# Reshaping an antibody interface against RimO

The target was the N-terminal MTTase domain of RimO, the ribosomal protein uS12 methylthiotransferase of Rhodopseudomonas palustris.

Target sequence: PKISFVSLGCPKALVDSERIITRLRAEGYELARKHDGADLVIVNTCGFLDSAKQESLAAIGEAMATNGKVIVTGCMGAEPEQIEAAYPGVLSITGPQQYESVLEAVHRARP

Starting antibody Fv, with each chain numbered sequentially: VH: QVQLQQSGPRLVRPSQTLSLTCAISGDSIDRIETLWSWIRQSPSRGLEWLGRTDPLDKDGNDYAVSVKSRITVNPDTSRNQFTLQLNSVTPEDTALYYCARALLYFQKDYVDYWGQGTLVTVSS VL: QSALTQPASVSGSPGQSITISCTGTSSDVGGLSFVSWYQQHPDKAPKVLLYDVSKRYSGVSSRFSGSKSGNTASLTISGLQAEDQADYHCSSDDSNDNIVFGGGTKLTVL

This is the structural model for those sequences.
């Protein structure tokens, strides 16, 4: 199964994304750069600034429109209400550094 | 500090394969959301994007239509470098060749580091 | 032939503002959804100035700004300085998300 991964914003989000990707690849998942070529999309969000929140919401929206099977994690995932209101179809929302929760959500979402 | 160091021959005969190598320092070739690209520049065509590789996505190589039948870009993660192979060159392939790092922003990329450039002449 | 059209040259005097245009001419680059700008001094590799239309790359002076209207993106350089004399290239993406460059614009500072 192929996973598209989008990492937003700050250096902390990049470190988290690298850890998540390392775990996913160790479990046999492949990465895909494009959303429409993937079985699901993970968006690792940033919420440090209002502009970073808007970029994160835009990334979720693009993934929802292109693929539709979207898991959200990262800083905005700790305050899920805004994401749930804008994109109620998101498969899972988890907070930052919750790597096991992300992996479990991916396992649940695979066919 | 990221640096891209190019190497390879500067003269290639028609019908042969142009091969260039780009060695990366100050970054890892398999870092997330980075793509590794080749771009060439000539007076007649300006800047021309040739292709890219994504070492984290085995289906992530993309090539410009103009060279798609003749080009291969390969990552070498163990040596932290990537290569260009352009087959069956003609004098029209004479150009200044750059390797480049591109950063992925959403689903698009832009180039933030360029190699020093290698002028390759295709001539008998 | 480039799908992104730039003027071949522009000129300005120190202290003035100048604008360089980049126009998409086909559906392959339609919308200019993602635009980047590069500065290239003679005998040197290009350097990125802006990405995503208006976002400045780290360390780039606020004298460089970008905008888009319809199928035309613009790079504006305010407070023109002698060292701004260079070639400027826009880029966008085609329908396959592959990078496409404009033909380049030579800026002369008089």
């Amino acid at each position: 199964p192929k996973i598209s991964f989008v990492s937003l914003g700050c250096p902390k989000a990049l470190v988290d994304s690298e850890r998540i990707i390392t775990r996913l690849r160790a479990e046999g998942y492949e990465l895909a750069r494009k959303h429409d070529g993937a079985d699901l999309v993970i968006v690792n969000t940033c919420g440090f600034l209002d502009s970073a929140k808007q970029e994160s919401l835009a990334a979720i929206g693009e993934a929802m429109a292109t693929n539709g099977k979207v898991i959200v994690t990262g800083c905005m995932g700790a305050e899920p209400e805004q994401i749930e209101a804008a994109y109620p179809g998101v498969l899972s929302i988890t907070g930052p550094q919750q790597y096991e929760s992300v992996l479990e959500a991916v396992h649940r979402a695979r066919p | 500090q990221v640096q891209l160091q190019q190497s390879g021959p500067r003269l290639v005969r028609p019908s042969q394969t142009l091969s260039l190598t780009c060695a990366i320092s100050g970054d890892s070739i398999d870092r997330i959301e980075t793509l590794w690209s080749w771009i060439r520049q000539s007076p007649s065509r300006g800047l021309e994007w040739l292709g890219r590789t994504d070492p984290l996505d085995k289906d992530g190589n993309d090539y410009a239509v103009s060279v798609k039948s003749r080009i291969t870009v390969n990552p070498d993660t163990s040596r932290n470098q990537f290569t260009l192979q352009l087959n069956s060159v003609t004098p029209e392939d004479t150009a200044l060749y750059y390797c480049a790092r591109a950063l992925l922003y959403f689903q698009k990329d832009y180039v933030d580091y360029w190699g020093q450039g290698t002028l390759v002449t295709v001539s008998s | 032939q480039s799908a992104l059209t730039q003027p071949a040259s522009v000129s300005g005097s120190p202290g003035q503002s100048i604008t360089i245009s980049c126009t998409g001419t086909s559906s392959d680059v339609g919308g200019l959804s993602f635009v980047s700008w590069y500065q290239q001094h003679p005998d040197k590799a290009p350097k990125v100035l802006l990405y995503d239309v208006s976002k400045r790359y780290s360390g780039v002076s606020s004298r460089f700004s970008g905008s888009k209207s319809g199928n035309t993106a613009s790079l504006t350089i305010s407070g023109l300085q002698a060292e701004d004399q260079a070639d400027y290239h826009c880029s966008s993406d085609d329908s396959n998300d592959n990078i496409v460059f404009g033909g380049g614009t030579k800026l002369t500072v008089l």

All structures and binding changes described here are computational predictions, not experimental observations.

## CDR-H1 and the strand around target Ser7

The first mutant was heavy Glu33Leu, in CDR-H1. The glutamate lay against target Ser7, a strand residue, and hydrogen-bonded to its backbone. The swap was predicted to be tolerated, and the starting design remained the running best. Leucine still rested on Ser7 but could not make the hydrogen bond, which suggested that the glutamate's bond had been worth little overall.

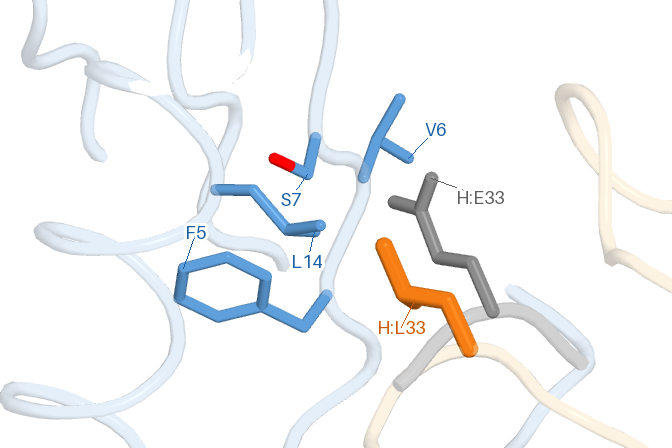
Heavy Glu33Leu, with the old side chain in gray, the new one in orange, and target Phe5, Val6, Ser7 and Leu14 in blue. Each close-up shows one of several predicted models, with close polar atoms joined by dashes; only those that persist from model to model count as bonds in the text.

Heavy Glu33Asn replaced the same Ser7-bound glutamate with a shorter, neutral amide. This mutant ranked higher and became the running best. The asparagine hydrogen-bonded to the backbone of target Phe5 as well as Ser7, and neighbouring heavy Ile32 gained contact with both. An amide can donate and accept hydrogen bonds, and at this length it probably matched the strand's exposed backbone groups well.

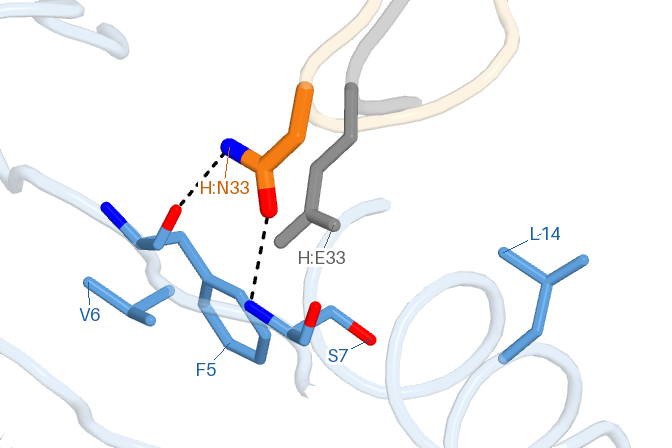
Heavy Glu33Asn beside target Phe5, Val6, Ser7 and Leu14.

## CDR-H3 and the helix around target Ala59

Heavy Phe106Tyr added a hydroxyl to a CDR-H3 ring that sat on a target helix, touching Ala58, Ala59 and Glu62. The modelled interaction got weaker. Tyrosine kept both alanines but exchanged Glu62 for target Glu55, bonding to its backbone, while heavy Asn33 lost its bond to target Phe5. Accommodating the hydroxyl may have shifted the antibody enough to disturb the fit elsewhere.

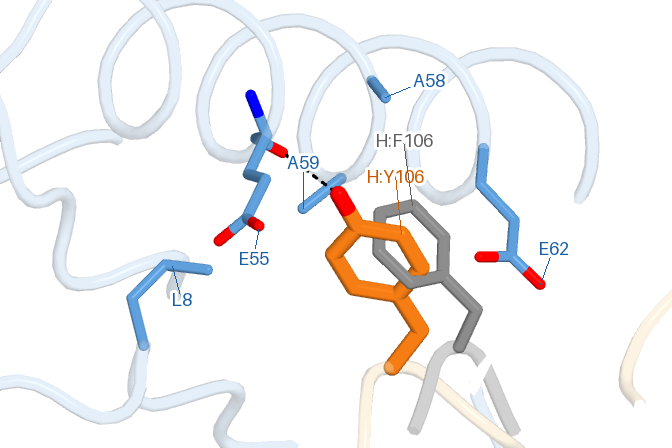
Heavy Phe106Tyr with target Glu55, Ala58, Ala59 and Glu62.

Heavy Phe106His put a smaller, polar ring in place of the phenylalanine on that helical patch. The mutant was expected to be a weaker binder than the running best. Histidine hydrogen-bonded to target Glu55 and stayed on Ala59, but let go of Ala58 and Glu62. The bond from heavy Asn33 to target Phe5 disappeared again. A polar group seemed a poor trade on a surface formed partly by alanine methyls.

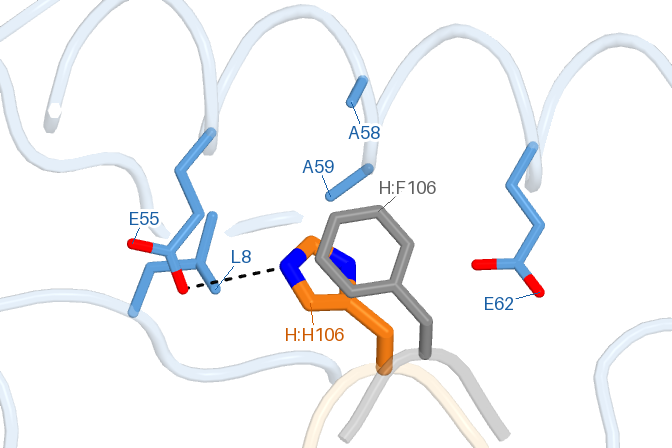
Heavy Phe106His with target Glu55, Ala58, Ala59 and Glu62.

## Around target Lys34, Lys2 and Leu31

In CDR-L3, light Asp97Gln neutralized a residue that formed a salt bridge with target Lys34. The ranking was essentially unchanged, so the swap was not kept. Glutamine only grazed the lysine. Either the bridge contributed little, as is common for ion pairs open to water, or a new one between heavy Asp54 and target Arg33 helped make up for it.

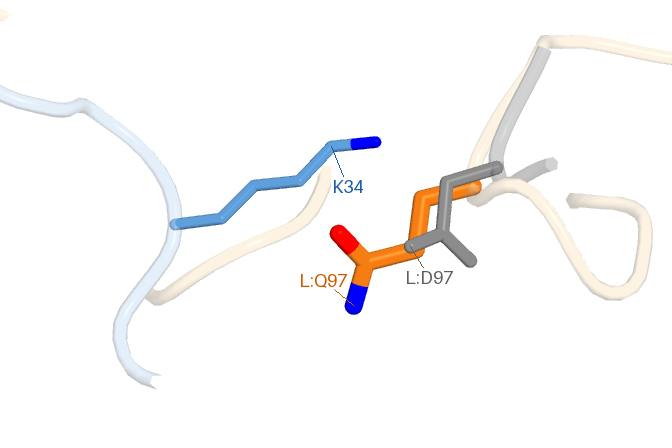
Light Asp97Gln near target Lys34.

Heavy Asp59Tyr, in CDR-H2, exchanged an aspartate paired with target Lys2 for an aromatic ring. This was predicted to destabilize the complex. Tyrosine leaned on the lysine, but the salt bridge was gone. The likeliest reading was that contact alone could not replace the negative charge here, although the added bulk may also have mattered.

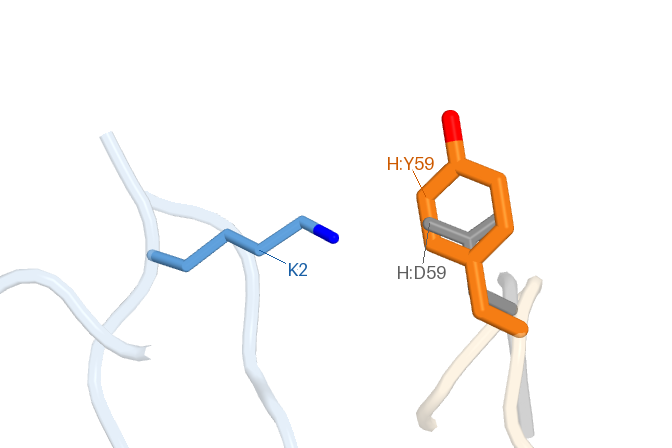
Heavy Asp59Tyr near target Lys2.

In the same loop, heavy Leu56Lys introduced a charge where leucine had nestled against target Leu31. The swap was predicted to be severely damaging. No reliable binding arrangement emerged, so there were no new contacts to interpret. Lysine would plausibly be costly to bury against a leucine, and nearby target Arg25 might have repelled it.

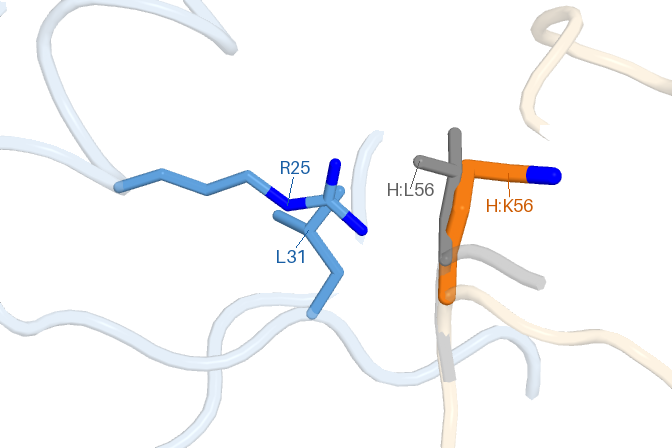
Heavy Leu56Lys with target Arg25 and Leu31.

## CDR-H3 near target Glu62

Heavy Phe106Leu replaced the ring lying on target Ala58, Ala59 and Glu62 with a branched aliphatic side chain. The modelled interaction got stronger, and the swap joined heavy Glu33Asn in the running best. Leucine touched just the two alanines, and the gain came even though heavy Tyr105 lost its hydrogen bond to target Glu55. Taken with tyrosine and histidine, this suggested that the patch preferred a compact, wholly nonpolar partner, with no need to reach Glu62 from this position.

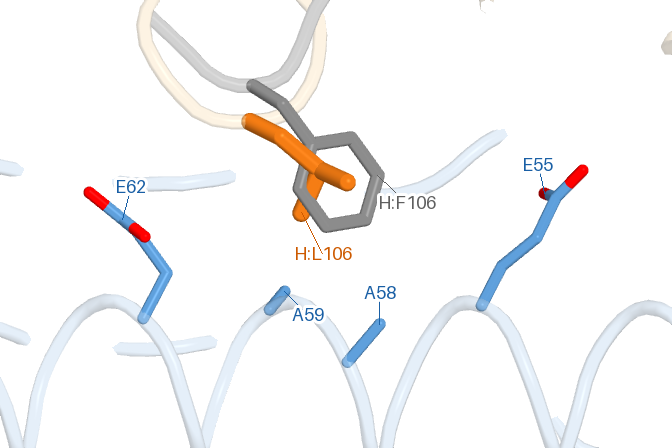
Heavy Phe106Leu with target Glu55, Ala58, Ala59 and Glu62.

Next door, heavy Gln107Glu changed charge while preserving shape. The glutamine hydrogen-bonded to the backbone of target Arg33 and His35 and lay against His35 and Glu62. The mutant ranked far lower. Glutamate still bonded to His35, but it lost the Arg33 backbone bond and placed a negative charge close to Glu62. Repulsion between the carboxylates, together with loss of the amide's donor group, probably accounted for the drop.

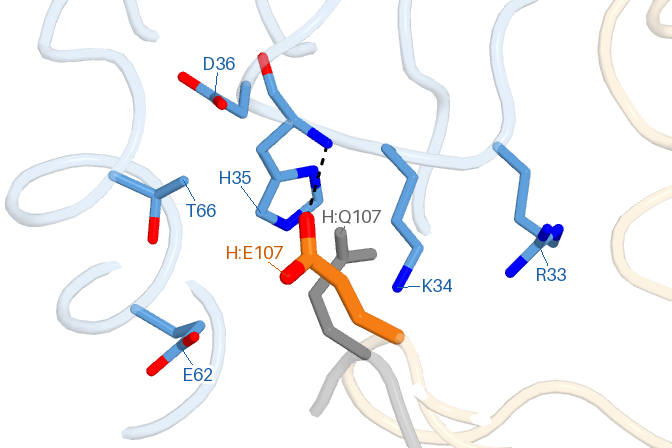
Heavy Gln107Glu among target Arg33, Lys34, His35, Asp36 and Glu62.

## Across the heavy-chain loops

Heavy Ile32Phe enlarged a hydrophobic CDR-H1 residue that contacted target Phe5 and Ile21. A weaker binder was predicted. The ring kept both partners and also reached target Ser7, but heavy Asn33 lost its backbone hydrogen bonds to Phe5 and Ser7. The larger side chain appeared to win its extra contact by pushing its neighbour off the strand.

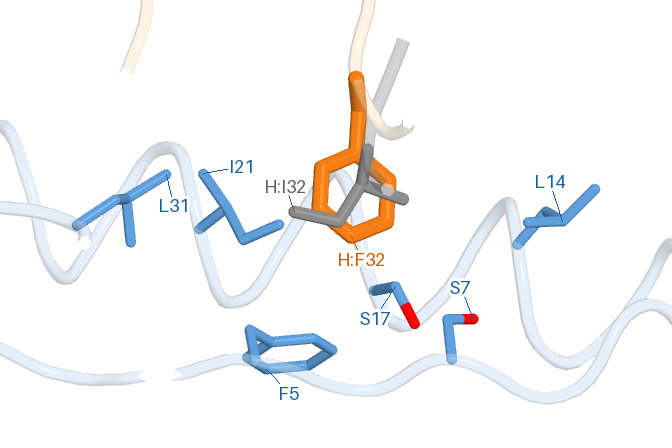
Heavy Ile32Phe among target Phe5, Ser7, Leu14 and Ile21.

Heavy Asp54Glu lengthened a CDR-H2 acid that, in the running best, only brushed target Arg33. The mutant ranked lower. Yet glutamate lay along the arginine and formed a salt bridge with it, and nothing was lost elsewhere. The contacts did not explain this result.

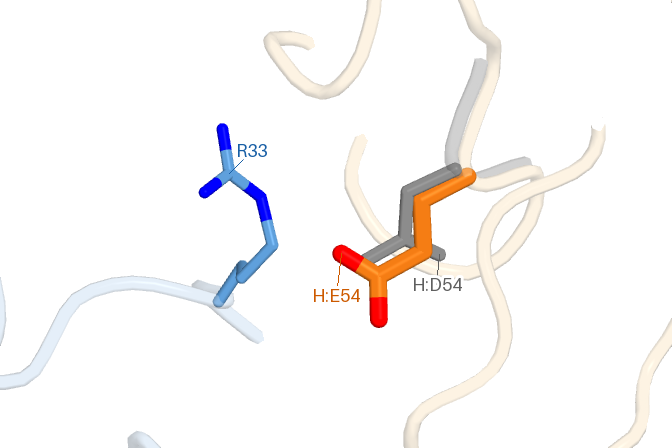
Heavy Asp54Glu beside target Arg33.

Heavy Tyr110Phe removed the hydroxyl from a CDR-H3 residue with no persistent contact with the target. The modelled interaction stayed about as strong, and tyrosine was retained. Phenylalanine also stood clear of the target. Contacts came and went elsewhere, including loss of the bond from heavy Asn33 to target Phe5, so that bond alone did not appear to decide the ranking.

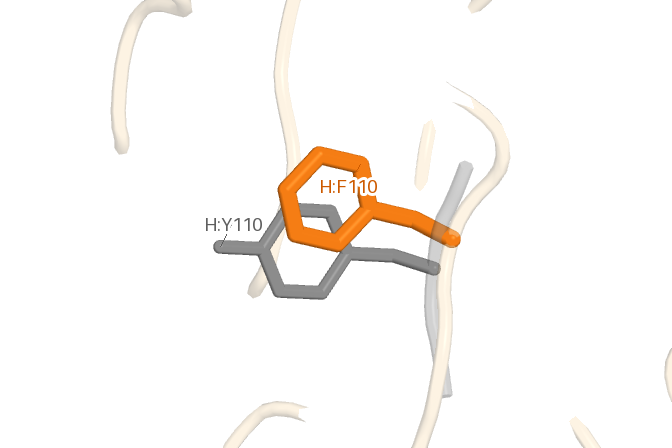
Heavy Tyr110Phe, with no target residue close enough to be drawn.

## The target backbone from Phe5 to Ser7

Heavy Asn33Glu restored the original residue, now alongside heavy Leu106, in place of the asparagine bonded to the backbone of target Phe5 and Ser7. The reversal was predicted to destabilize the complex. Glutamate lay across target Val6 and Ser7 and bonded only to Ser7, while heavy Ile32 left target Phe5 for Leu14, Ser17 and Glu18. The preference for asparagine thus held with either residue at heavy position 106.

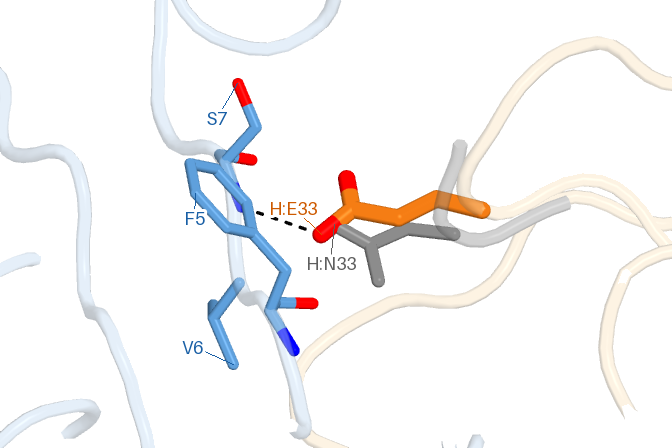
Heavy Asn33Glu with target Phe5, Val6 and Ser7.

Heavy Asn33Gln kept the amide of the strand-bound asparagine but carried it one methylene farther out. This mutant probably ranked lower, though the call was uncertain. Glutamine behaved much like glutamate, touching target Val6 and Ser7 and bonding only to the Ser7 backbone. That hinted that asparagine's advantage depended on its length, beyond simply being uncharged.

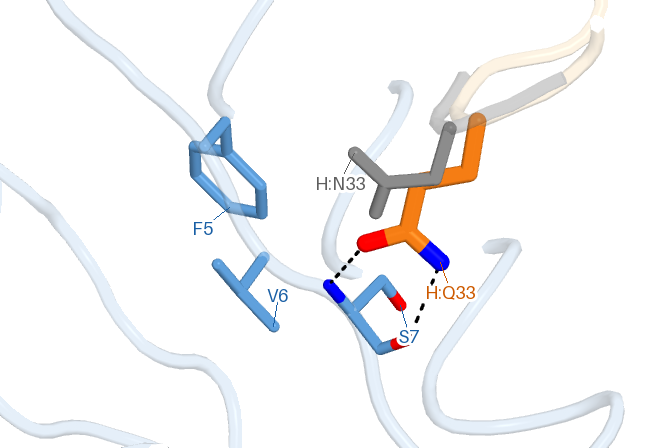
Heavy Asn33Gln with target Phe5, Val6 and Ser7.

Heavy Asn33Gly removed the side chain facing target Phe5 and Ser7 altogether. The modelled interaction got weaker, and asparagine stayed. Glycine made no lasting contact with the target and may also have loosened the loop. Merely clearing away a long side chain was apparently not enough; the position seemed to reward a short one that could engage the backbone.

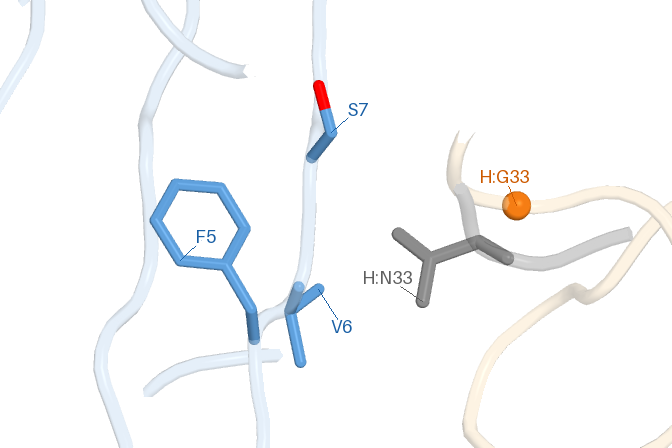
Heavy Asn33Gly with target Phe5, Val6 and Ser7.

## The surroundings of target Arg33

Heavy Leu35Glu placed an acid in CDR-H1 where leucine had rested against target Arg33. The swap was predicted to be advantageous and was carried into the running best. Glutamate itself made only glancing contact with the arginine, with no salt bridge. Instead, heavy Arg52 settled against target Arg33, and heavy Asp57 gained a salt bridge to target Lys2 and contact with Leu31, while heavy Gln107 lost its bond to the Arg33 backbone. The benefit may have been indirect, with a nearby negative charge easing repulsion between the two arginines.

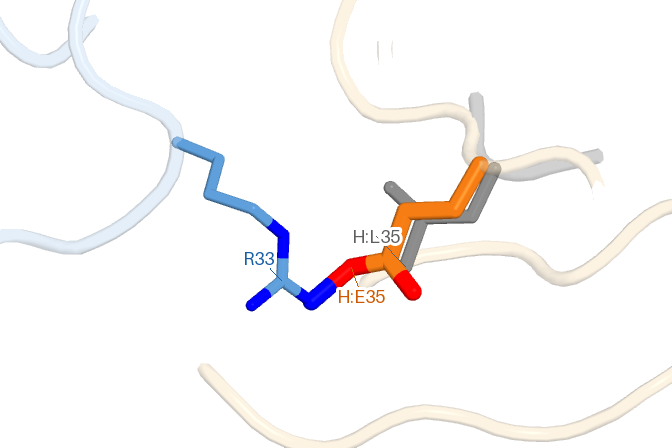
Heavy Leu35Glu beside target Arg33.

Heavy Leu104Gln gave an amide to a CDR-H3 position that had only skimmed target Arg33 and Lys34. It was predicted to be tolerated without clear benefit, leaving the running best unchanged. Glutamine hydrogen-bonded to the Arg33 backbone, and heavy Gln107 regained its own bond there. These bonds may only have repaid the cost of taking polar groups out of water.

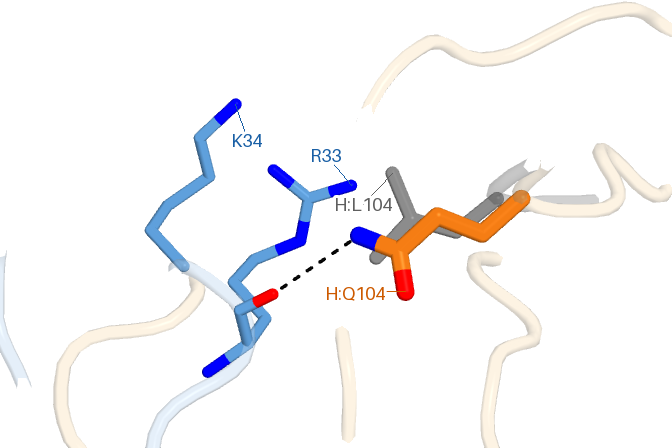
Heavy Leu104Gln with target Arg33 and Lys34.

## The interface as a whole

The best design overall carried heavy Glu33Asn, Leu35Glu and Phe106Leu, with the light chain unchanged. It ranked far higher than the starting antibody, and its interface was predicted with confidence.

Its sequence: VH: QVQLQQSGPRLVRPSQTLSLTCAISGDSIDRINTEWSWIRQSPSRGLEWLGRTDPLDKDGNDYAVSVKSRITVNPDTSRNQFTLQLNSVTPEDTALYYCARALLYLQKDYVDYWGQGTLVTVSS VL: QSALTQPASVSGSPGQSITISCTGTSSDVGGLSFVSWYQQHPDKAPKVLLYDVSKRYSGVSSRFSGSKSGNTASLTISGLQAEDQADYHCSSDDSNDNIVFGGGTKLTVL

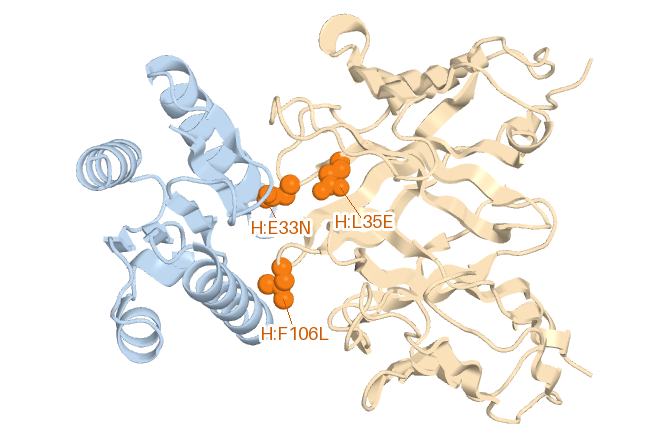
The whole final complex, with the target in pale blue, the antibody in pale orange, and side chains that differ from the start as orange spheres.

The predictions favored a binder with modestly sized side chains matched to each part of the site. Along the target's Phe5 to Ser7 strand, that meant a short amide at heavy 33, with isoleucine at heavy 32 covering target Phe5 and Ile21. Leucine was preferred at heavy 106, over target Ala58 and Ala59, and at heavy 56, against target Leu31. Heavy 107 did better as a neutral amide beside target His35 and Glu62.

Around the target's basic residues, the models favored well-placed acids. Heavy Asp57 and Asp59 paired with target Lys2, and heavy Asp62 and Asp109 with target Arg33, although of these only Asp59 was varied. Near Arg33, glutamate was preferred at heavy 35 and the shorter aspartate at heavy 54. The bridge from light Asp97 to target Lys34 appeared dispensable.

The predictions argued most strongly against a positive charge at heavy 56 and a negative one at heavy 107. They also disfavored polar rings at heavy 106 and the aromatic replacements tried at heavy 32 and 59. An added hydrogen bond or salt bridge was not enough on its own to improve predicted binding, so each swap was best judged together with its effect on the rest of the interface.